Student: The target is a DUF2716 domain-containing protein from Rhodococcus: MTTKLTMDFGAALPIGWTELDRTAETERWSEFTSKFGFRPGTEPESWPAIAEPAPSMTFDLDAHAVRTTASWSARADAINAEALRCFVTEFSADPTFVVLDWQHPCYSFDAEAHAEAAENAEWRVPVHPNGDYYIFARDGFTEGTFGHPWERTLCVFGPRMVATLGRTLATWLPTIRVDGKQVSSRRM

The starting design is a 67-residue minibinder: LKKIDYVELSEMLLEQAGGYLSDDLIFELKKAIKDYKAGKITEERLIFVFSIALNVVAKYAKNVTLE

Modelled complex:
């Protein structure tokens, strides 16, 4: 069997994305780790890798079997789009987020610039945790999202994010934790 | 219709784009390959780990084609 994988590297940063310098990146990771107790791990014993704050709601992203690329992509697109809409509408005066990507470059994200660039503008880092741990947060980590790629969950935290993005996602996905406390069993 | 060889794809991804993967993903993908060859995990599990790794590489690649 002959299999071919072709890749073209060197893509420029999308509009709205600015890479943090090393000092800023280190400071933001230190702050997140201190406030959330971040401990990454692929084994269930380590999940959810953080002390989930209050208020927060954590949603089960498990598709019960990702059977097609199309169904996986559509779910990810919907979550990213709804998060973007909430980011822009709730923080319209200054729609800037710190974006932490575990073991990769991190960014300052201008949600409004990203949204205005194109309807389907590329995400350098998605809100939906499709590869690594992804954090989108307002200054001070008081509002945002935490994506866990191994547990396949999205934690929405902060009173504004919970009241908007959290409310929407609760109609789309099972809620497994509220304020870090289990509220339903995860089927598996 | 030809069956996709996900061991071969995973090995190619590590070789061609391993520098774009986190240490955790490199470890997990290598472990998945080994465990699949040993009969310890299903092809579905290998495909899942490969897909996560491919998604990470796609953050940096302009065009990603699987044939």
């Amino acid at each position: 069997m002959t299999t071919k994988l072709t890749m073209d590297f060197g893509a420029a940063l999308p509009i709205g994305w600015t890479e943090l310098d090393r000092t800023a990146e280190t400071e933001r990771w230190s702050e997140f780790t201190s406030k959330f107790g971040f401990r990454p791990g692929t084994e269930p014993e380590s999940w959810p890798a953080i002390a989930e704050p209050a208020p927060s709601m954590t949603f089960d992203l498990d598709a019960h079997a990702v059977r097609t690329t199309a169904s996986w992509s559509a779910r990810a697109d919907a979550i990213n789009a709804e998060a973007l809409r909430c980011f822009v509408t709730e923080f319209s005066a200054d729609p800037t987020f710190v974006v932490l990507d575990w073991q990769h470059p991190c960014y300052s994200f201008d949600a409004e610039a990203h949204a205005e660039a194109a309807e389907n503008a590329e995400w350098r880092v998605p809100v939906h945790p499709n590869g690594d741990y992804y954090i989108f947060a307002r200054d001070g980590f008081t509002e945002g999202t935490f994506g866990h790629p191994w547990e396949r969950t999205l934690c929405v935290f902060g009173p504004r994010m919970v009241a908007t993005l959290g409310r929407t996602l609760a109609t789309w996905l099972p809620t497994i934790r509220v304020d870090g406390k289990q509220v339903s069993s995860r089927r598996m | 219709l030809k069956k996709i060889d996900y061991v071969e794809l995973s090995e190619m991804l590590l070789e061609q784009a391993g520098g774009y993967l986190s240490d955790d993903l490199i470890f997990e993908l290598k472990k998945a390959i080994k465990d699949y060859k040993a009969g310890k995990i299903t092809e579905e599990r290998l495909i899942f780990v490969f897909s996560i790794a491919l998604n990470v590489v796609a953050k940096y690649a302009k065009n990603v084609t699987l044939e």

Where do they meet?

Tutor: The binder's terminal strand pairs with target K4, T6 and D8, while its first helix lies against target T3, L5, M7 and F9. Its second and third helices face target loops carrying T42, W102 to H104, N130 to D132, and W150. All structures here are predicted, and the outcomes are computed from them rather than measured.

Student: What does M to Q at position 12 do to the interaction?

Tutor: It is predicted to tighten it. In the first helix, methionine rests against target T3, K4 and L5. Glutamine still touches K4 and L5 and adds hydrogen bonds to the backbone of T3 and L5, which probably explains the gain. This variant becomes the parent, the design that further replacements are made on and compared with.

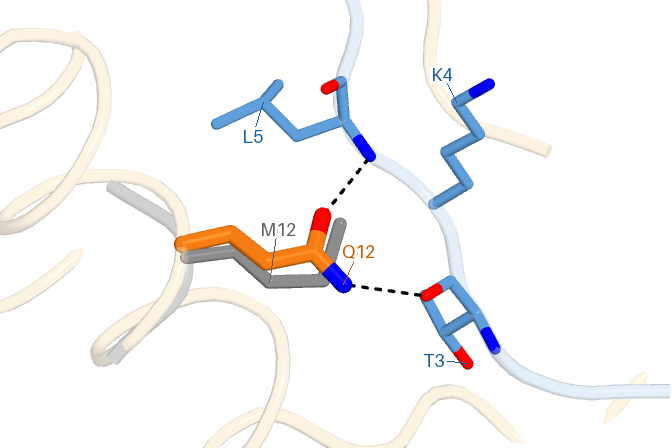
M to Q at position 12, with the old side chain gray, the new one orange, and target T3, K4 and L5 blue. In every panel, a dashed line is a polar contact in that particular model; the text goes by what most predictions agree on, which may be fewer bonds.

Student: Is L to E at position 13, with I to R at position 52, an upgrade?

Tutor: No, a predicted downgrade, so the parent stays. Binder L13 sits against target L5 and M7, and binder I52 against target G131. The variant cannot be placed reliably, so its contacts are unknown. Burying charge at either spot may be costly.

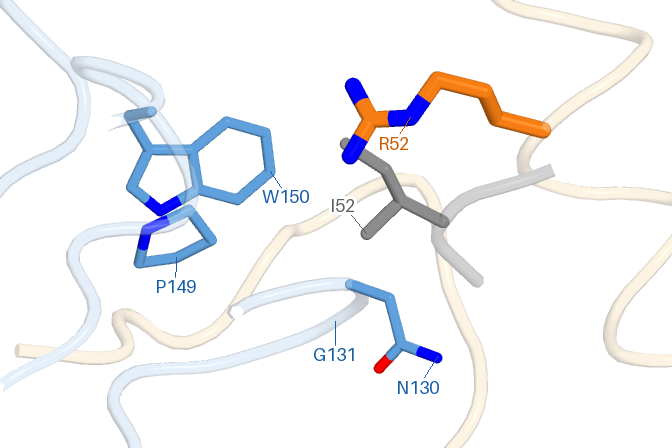
I to R at position 52, overlaid on the parent's pose, with target N130, G131, P149 and W150.

Student: Would E to T at position 67 make binding worse or better?

Tutor: Neither, by prediction, and the parent is kept. Both residues pair with target K4 through the backbone, which depends little on the side chain. Threonine adds a hydrogen bond to that residue's backbone, but a few contacts elsewhere disappear.

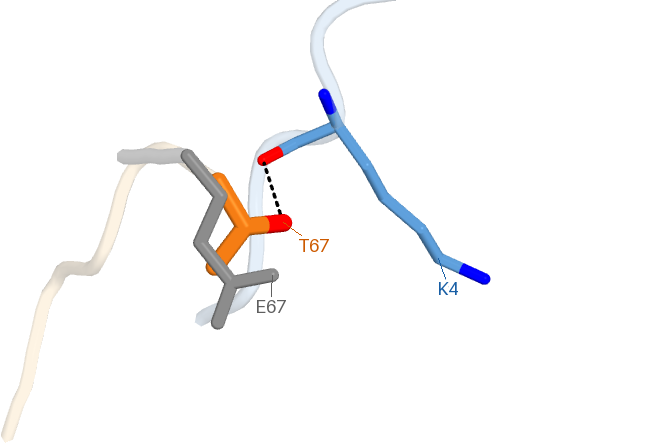
E to T at position 67, beside target K4.

Student: What happens to affinity with L to A at position 9?

Tutor: Predicted affinity rises sharply, making this the new parent. Leucine in the first helix leans on target T3 and L5, which alanine hardly reaches. The contacts don't explain the gain, though a smaller side chain might let the helix settle more comfortably.

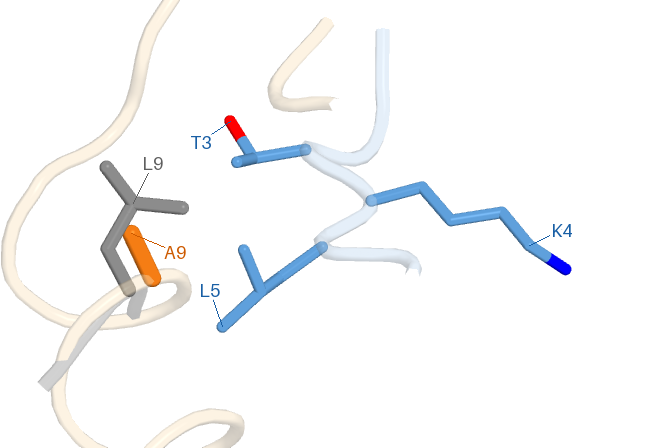
L to A at position 9, with target T3, K4 and L5.

Student: What do L to Y at position 54 and K to N at position 62 do to the interaction?

Tutor: They loosen it greatly in the prediction, and neither is kept. Binder L54 only grazes target L5 and M7, whereas tyrosine presses against L5. Position 62 keeps its backbone pairing with target D8 but shifts from target G10 to A11. Binder Q16 also loses contact with target M7. Added bulk or lost charge could be responsible.

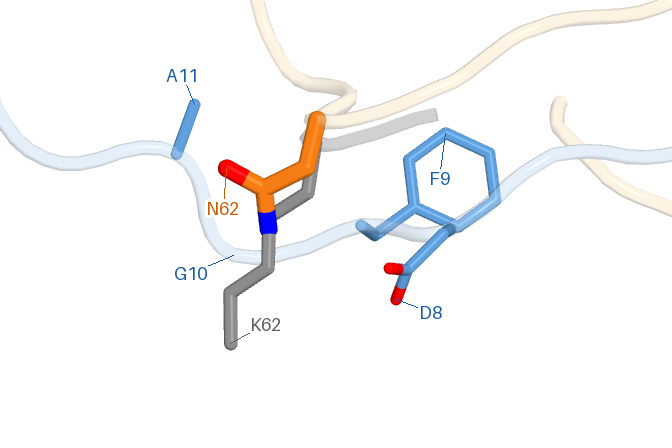
K to N at position 62, with target D8, F9, G10 and A11.

Student: Is E to L at position 28, with A to G at position 61, an upgrade?

Tutor: No, a large computed downgrade, so the parent stands. Binder E28 hydrogen-bonds to target T42 and touches target W150; leucine retains only the W150 contact. Binder A61 rests on target F9, which glycine scarcely meets. Either loss could matter, and this variant cannot separate them.

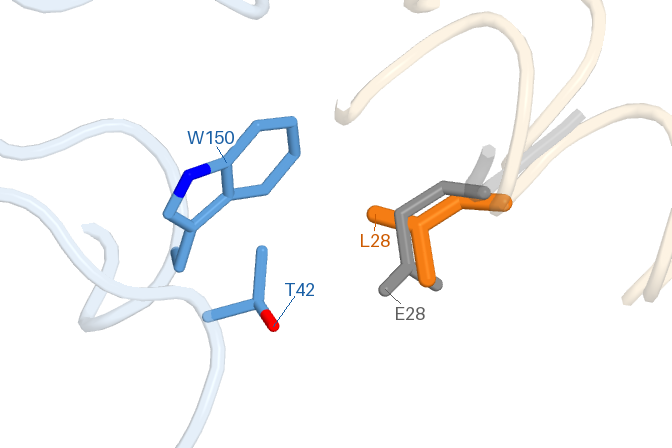
E to L at position 28, with target T42 and W150.

Student: Would I to N at position 4 make binding worse or better?

Tutor: Far worse, by prediction, so isoleucine stays. Both residues in this binder loop only brush target T3, leaving the drop unexplained by local contacts. Binder V57 loses touch with target M7, so perhaps isoleucine supports the binder's own fold.

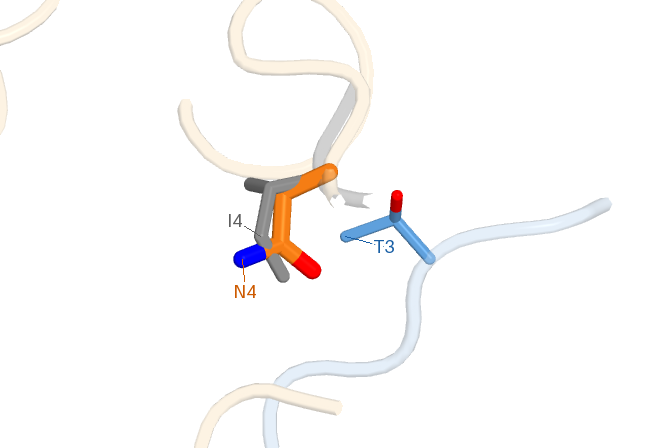
I to N at position 4, near target T3.

Student: What happens to affinity with V to S at position 56 and V to A at position 57?

Tutor: Modelled affinity rises, and both enter the parent. In the third helix, serine keeps valine's contact with target G131 and adds hydrogen bonds to target H104 and D132. Alanine largely gives up valine's contacts with target M7 and F9, while binder Q16 gains a hydrogen bond to the target's M7 backbone. A hydroxyl plausibly suits the polar neighbours of position 56, but the credit belongs to the pair.

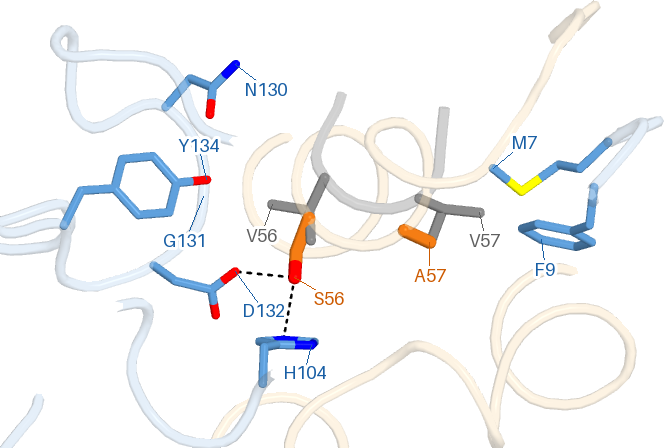
V to S at position 56 and V to A at position 57, with target M7, F9, H104, G131 and D132.

Student: What do A to L at position 58 and K to D at position 59 do to the interaction?

Tutor: They are expected to loosen it severely, and both are dropped. Position 58 has little contact either way. Binder K59 forms salt bridges with target D101 and D132; aspartate instead touches target P126 and hydrogen-bonds to target N130 and Y134. Reversing the charge beside two acidic residues is the likely cause, though it isn't isolated.

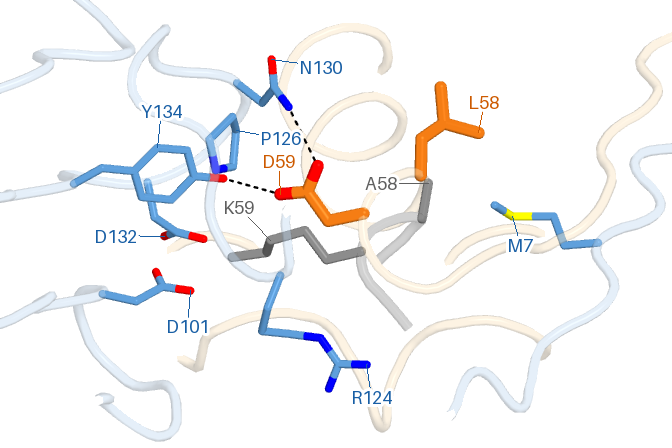
A to L at position 58 and K to D at position 59, with target M7, D101, N130, D132 and Y134.

Student: Is S to Q at position 22 an upgrade?

Tutor: No, a steep predicted downgrade, so serine remains. In the loop before the second helix, it hydrogen-bonds to target Q103. Glutamine bonds to target W102 and D132 instead, while binder D24 loses hydrogen bonds to target W102 and Q103. The longer side chain seems to disrupt its neighbour.

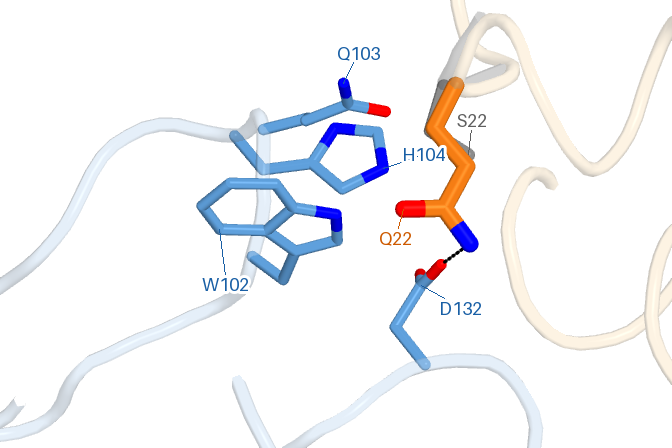
S to Q at position 22, with target W102, Q103, H104 and D132.

Student: Would Q to H at position 12, with V to L at position 64, make binding worse or better?

Tutor: Worse, as modelled, leaving the parent unchanged. Histidine keeps glutamine's hydrogen bond to the target's T3 backbone but loses the one to L5. In the binder's strand, leucine touches target L5 as well as the M7 that valine meets. The missing bond or crowding around L5 may be to blame.

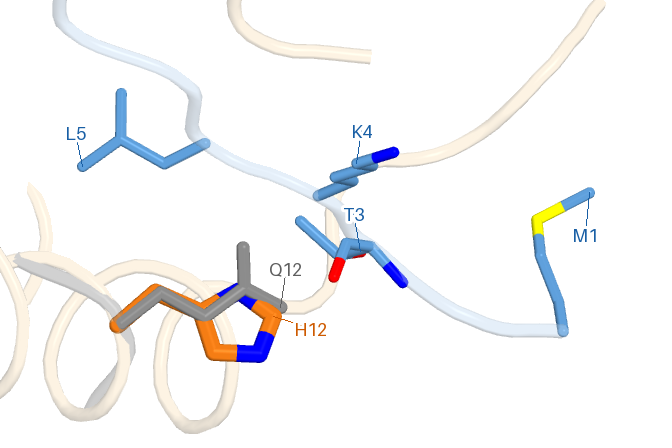
Q to H at position 12, with target M1, T3, K4 and L5.

Student: What happens to affinity with I to T at position 52?

Tutor: Computed affinity holds steady, and the parent keeps isoleucine. Both side chains lie against target G131 and W150. Threonine is branched like isoleucine, which may preserve enough of the fit.

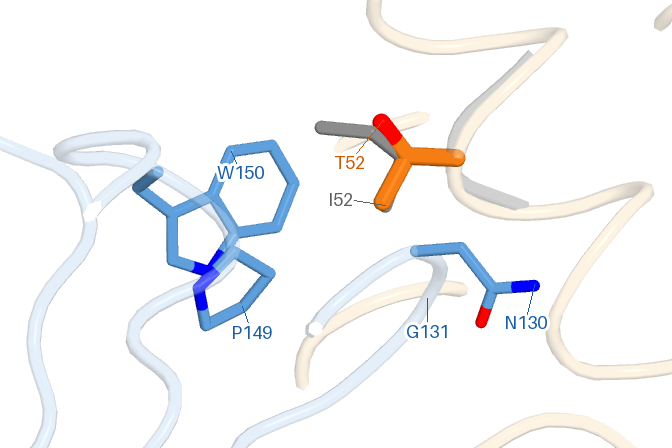
I to T at position 52, with target N130, G131, P149 and W150.

Student: What does K to L at position 3 do to the interaction?

Tutor: Nothing notable is predicted, so it isn't carried forward. Both residues in this binder loop have only marginal contact with target T3, suggesting little to gain or lose.

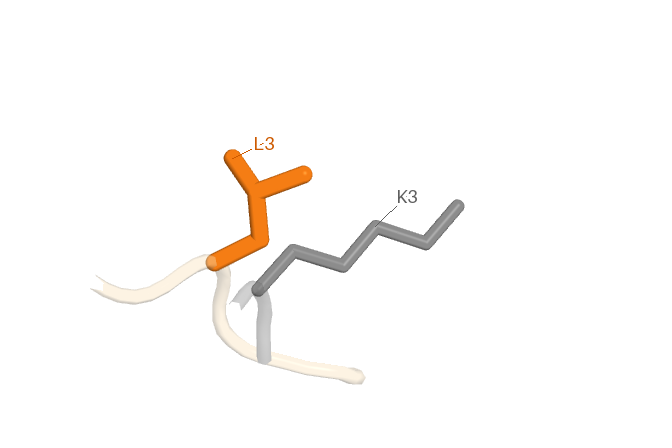
K to L at position 3, with no target residue close enough to draw.

Student: Is D to E at position 24, with E to D at position 67, an upgrade?

Tutor: More of a predicted sidegrade, and the parent stays. At position 24, glutamate loses aspartate's side-chain hydrogen bonds to target W102 and Q103, keeps the backbone bond to Q103, and reaches target T42. Those changes may offset each other. Position 67 still pairs with target K4.

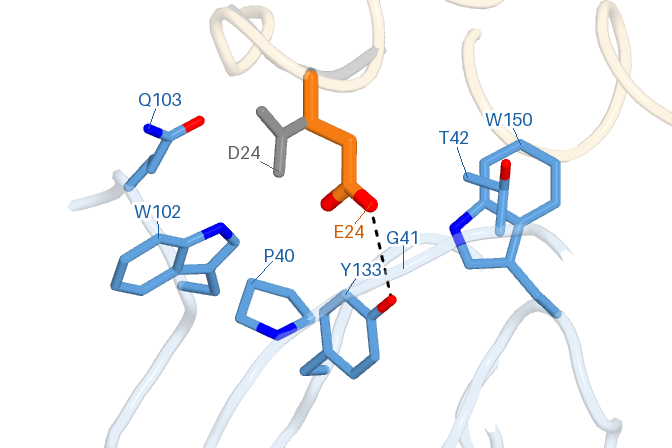
D to E at position 24, with target T42, W102 and Q103.

Student: Would E to L at position 28 alone make binding worse or better?

Tutor: Far worse in the prediction, so glutamate is retained. Leucine still touches target T42 and W150 but cannot make the hydrogen bond to T42, and binder D24 loses bonds to target W102 and Q103. Glutamate's polar anchor apparently outweighs any repulsion from nearby target E43. The damage needs no change at position 61.

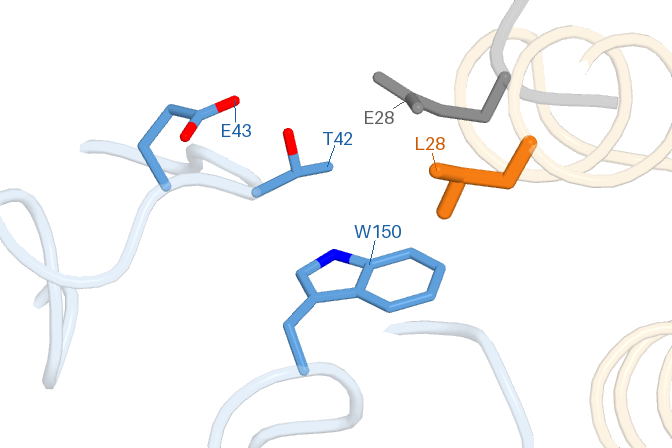
E to L at position 28, with target T42, E43 and W150.

Student: What happens to affinity with E to Y at position 67?

Tutor: Expected affinity is about the same, and the parent is unchanged. Tyrosine lies along target K4 and keeps glutamate's backbone pairing. As with threonine and aspartate, that pairing seems to be what counts.

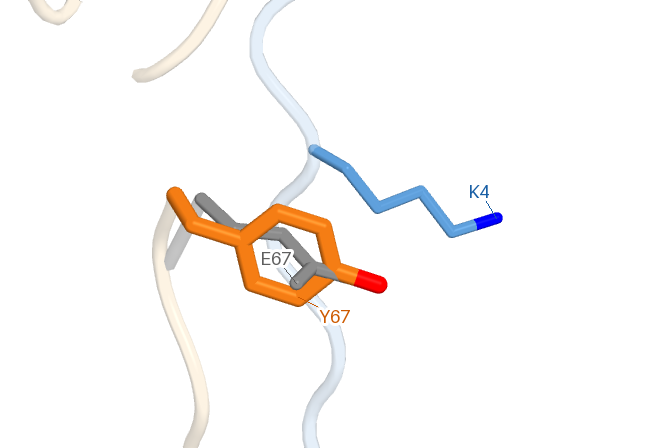
E to Y at position 67, beside target K4.

Student: What do D to Q at position 24 and I to L at position 52 do to the interaction?

Tutor: They are predicted to tighten it, and both join the parent. Glutamine trades aspartate's hydrogen bonds with target W102 and Q103 for bonds with Y133 and W150, nestling against target T42, W102 and Y133. Leucine keeps isoleucine's contacts with target G131 and W150 and adds P149. Together they may fit better around W150, though their separate contributions are unknown.

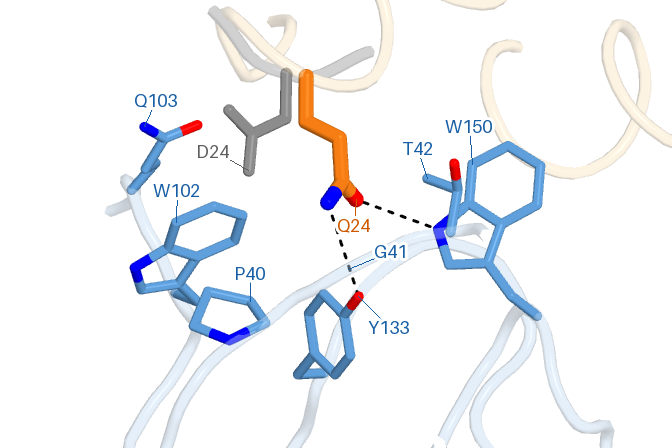
D to Q at position 24, with target T42, W102, Q103, Y133 and W150.

Student: Which design ranks best overall?

Tutor: The current parent, with this sequence: LKKIDYVEASEQLLEQAGGYLSDQLIFELKKAIKDYKAGKITEERLIFVFSLALNSAAKYAKNVTLE

It differs from the start by A9, Q12, Q24, L52, S56 and A57, and is predicted to bind far better.

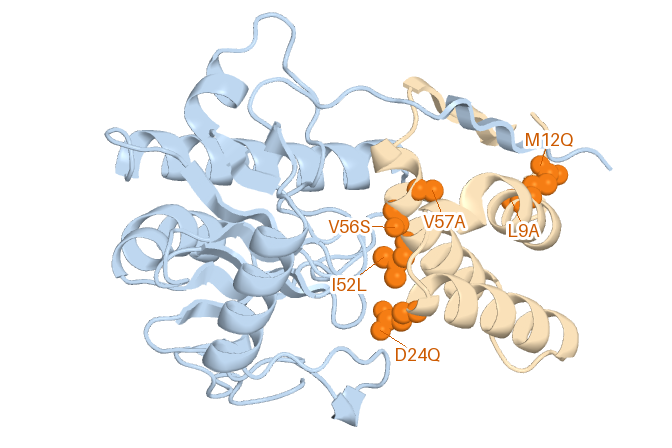
The whole final complex, with the target pale blue, the binder pale orange, and side chains that differ from the start as orange spheres.

Student: What does this target want from a binder?

Tutor: The predictions favor a strand paired with target K4 to D8, with a free choice among the side chains tried at binder position 67. Alongside it, they favor a small residue at position 9 and glutamine at 12 to hydrogen-bond to the target's backbone.

Facing the target's loops, they favor a short serine at binder position 22, glutamate at 28 for target T42, and probably a positive charge at 59 for target D101 and D132. Binder S56 and A57 are favored as a pair, placing a hydroxyl by target H104 and D132. So are binder Q24 and L52, setting an amide and a hydrophobic side chain against target W150.

They disfavor asparagine at binder position 4, glutamine at 22, leucine at 28, and charges at 13 and 52 together. The combinations Y54 with N62, L58 with D59, and H12 with L64 in the binder are also predicted to weaken binding, even though each makes new contacts.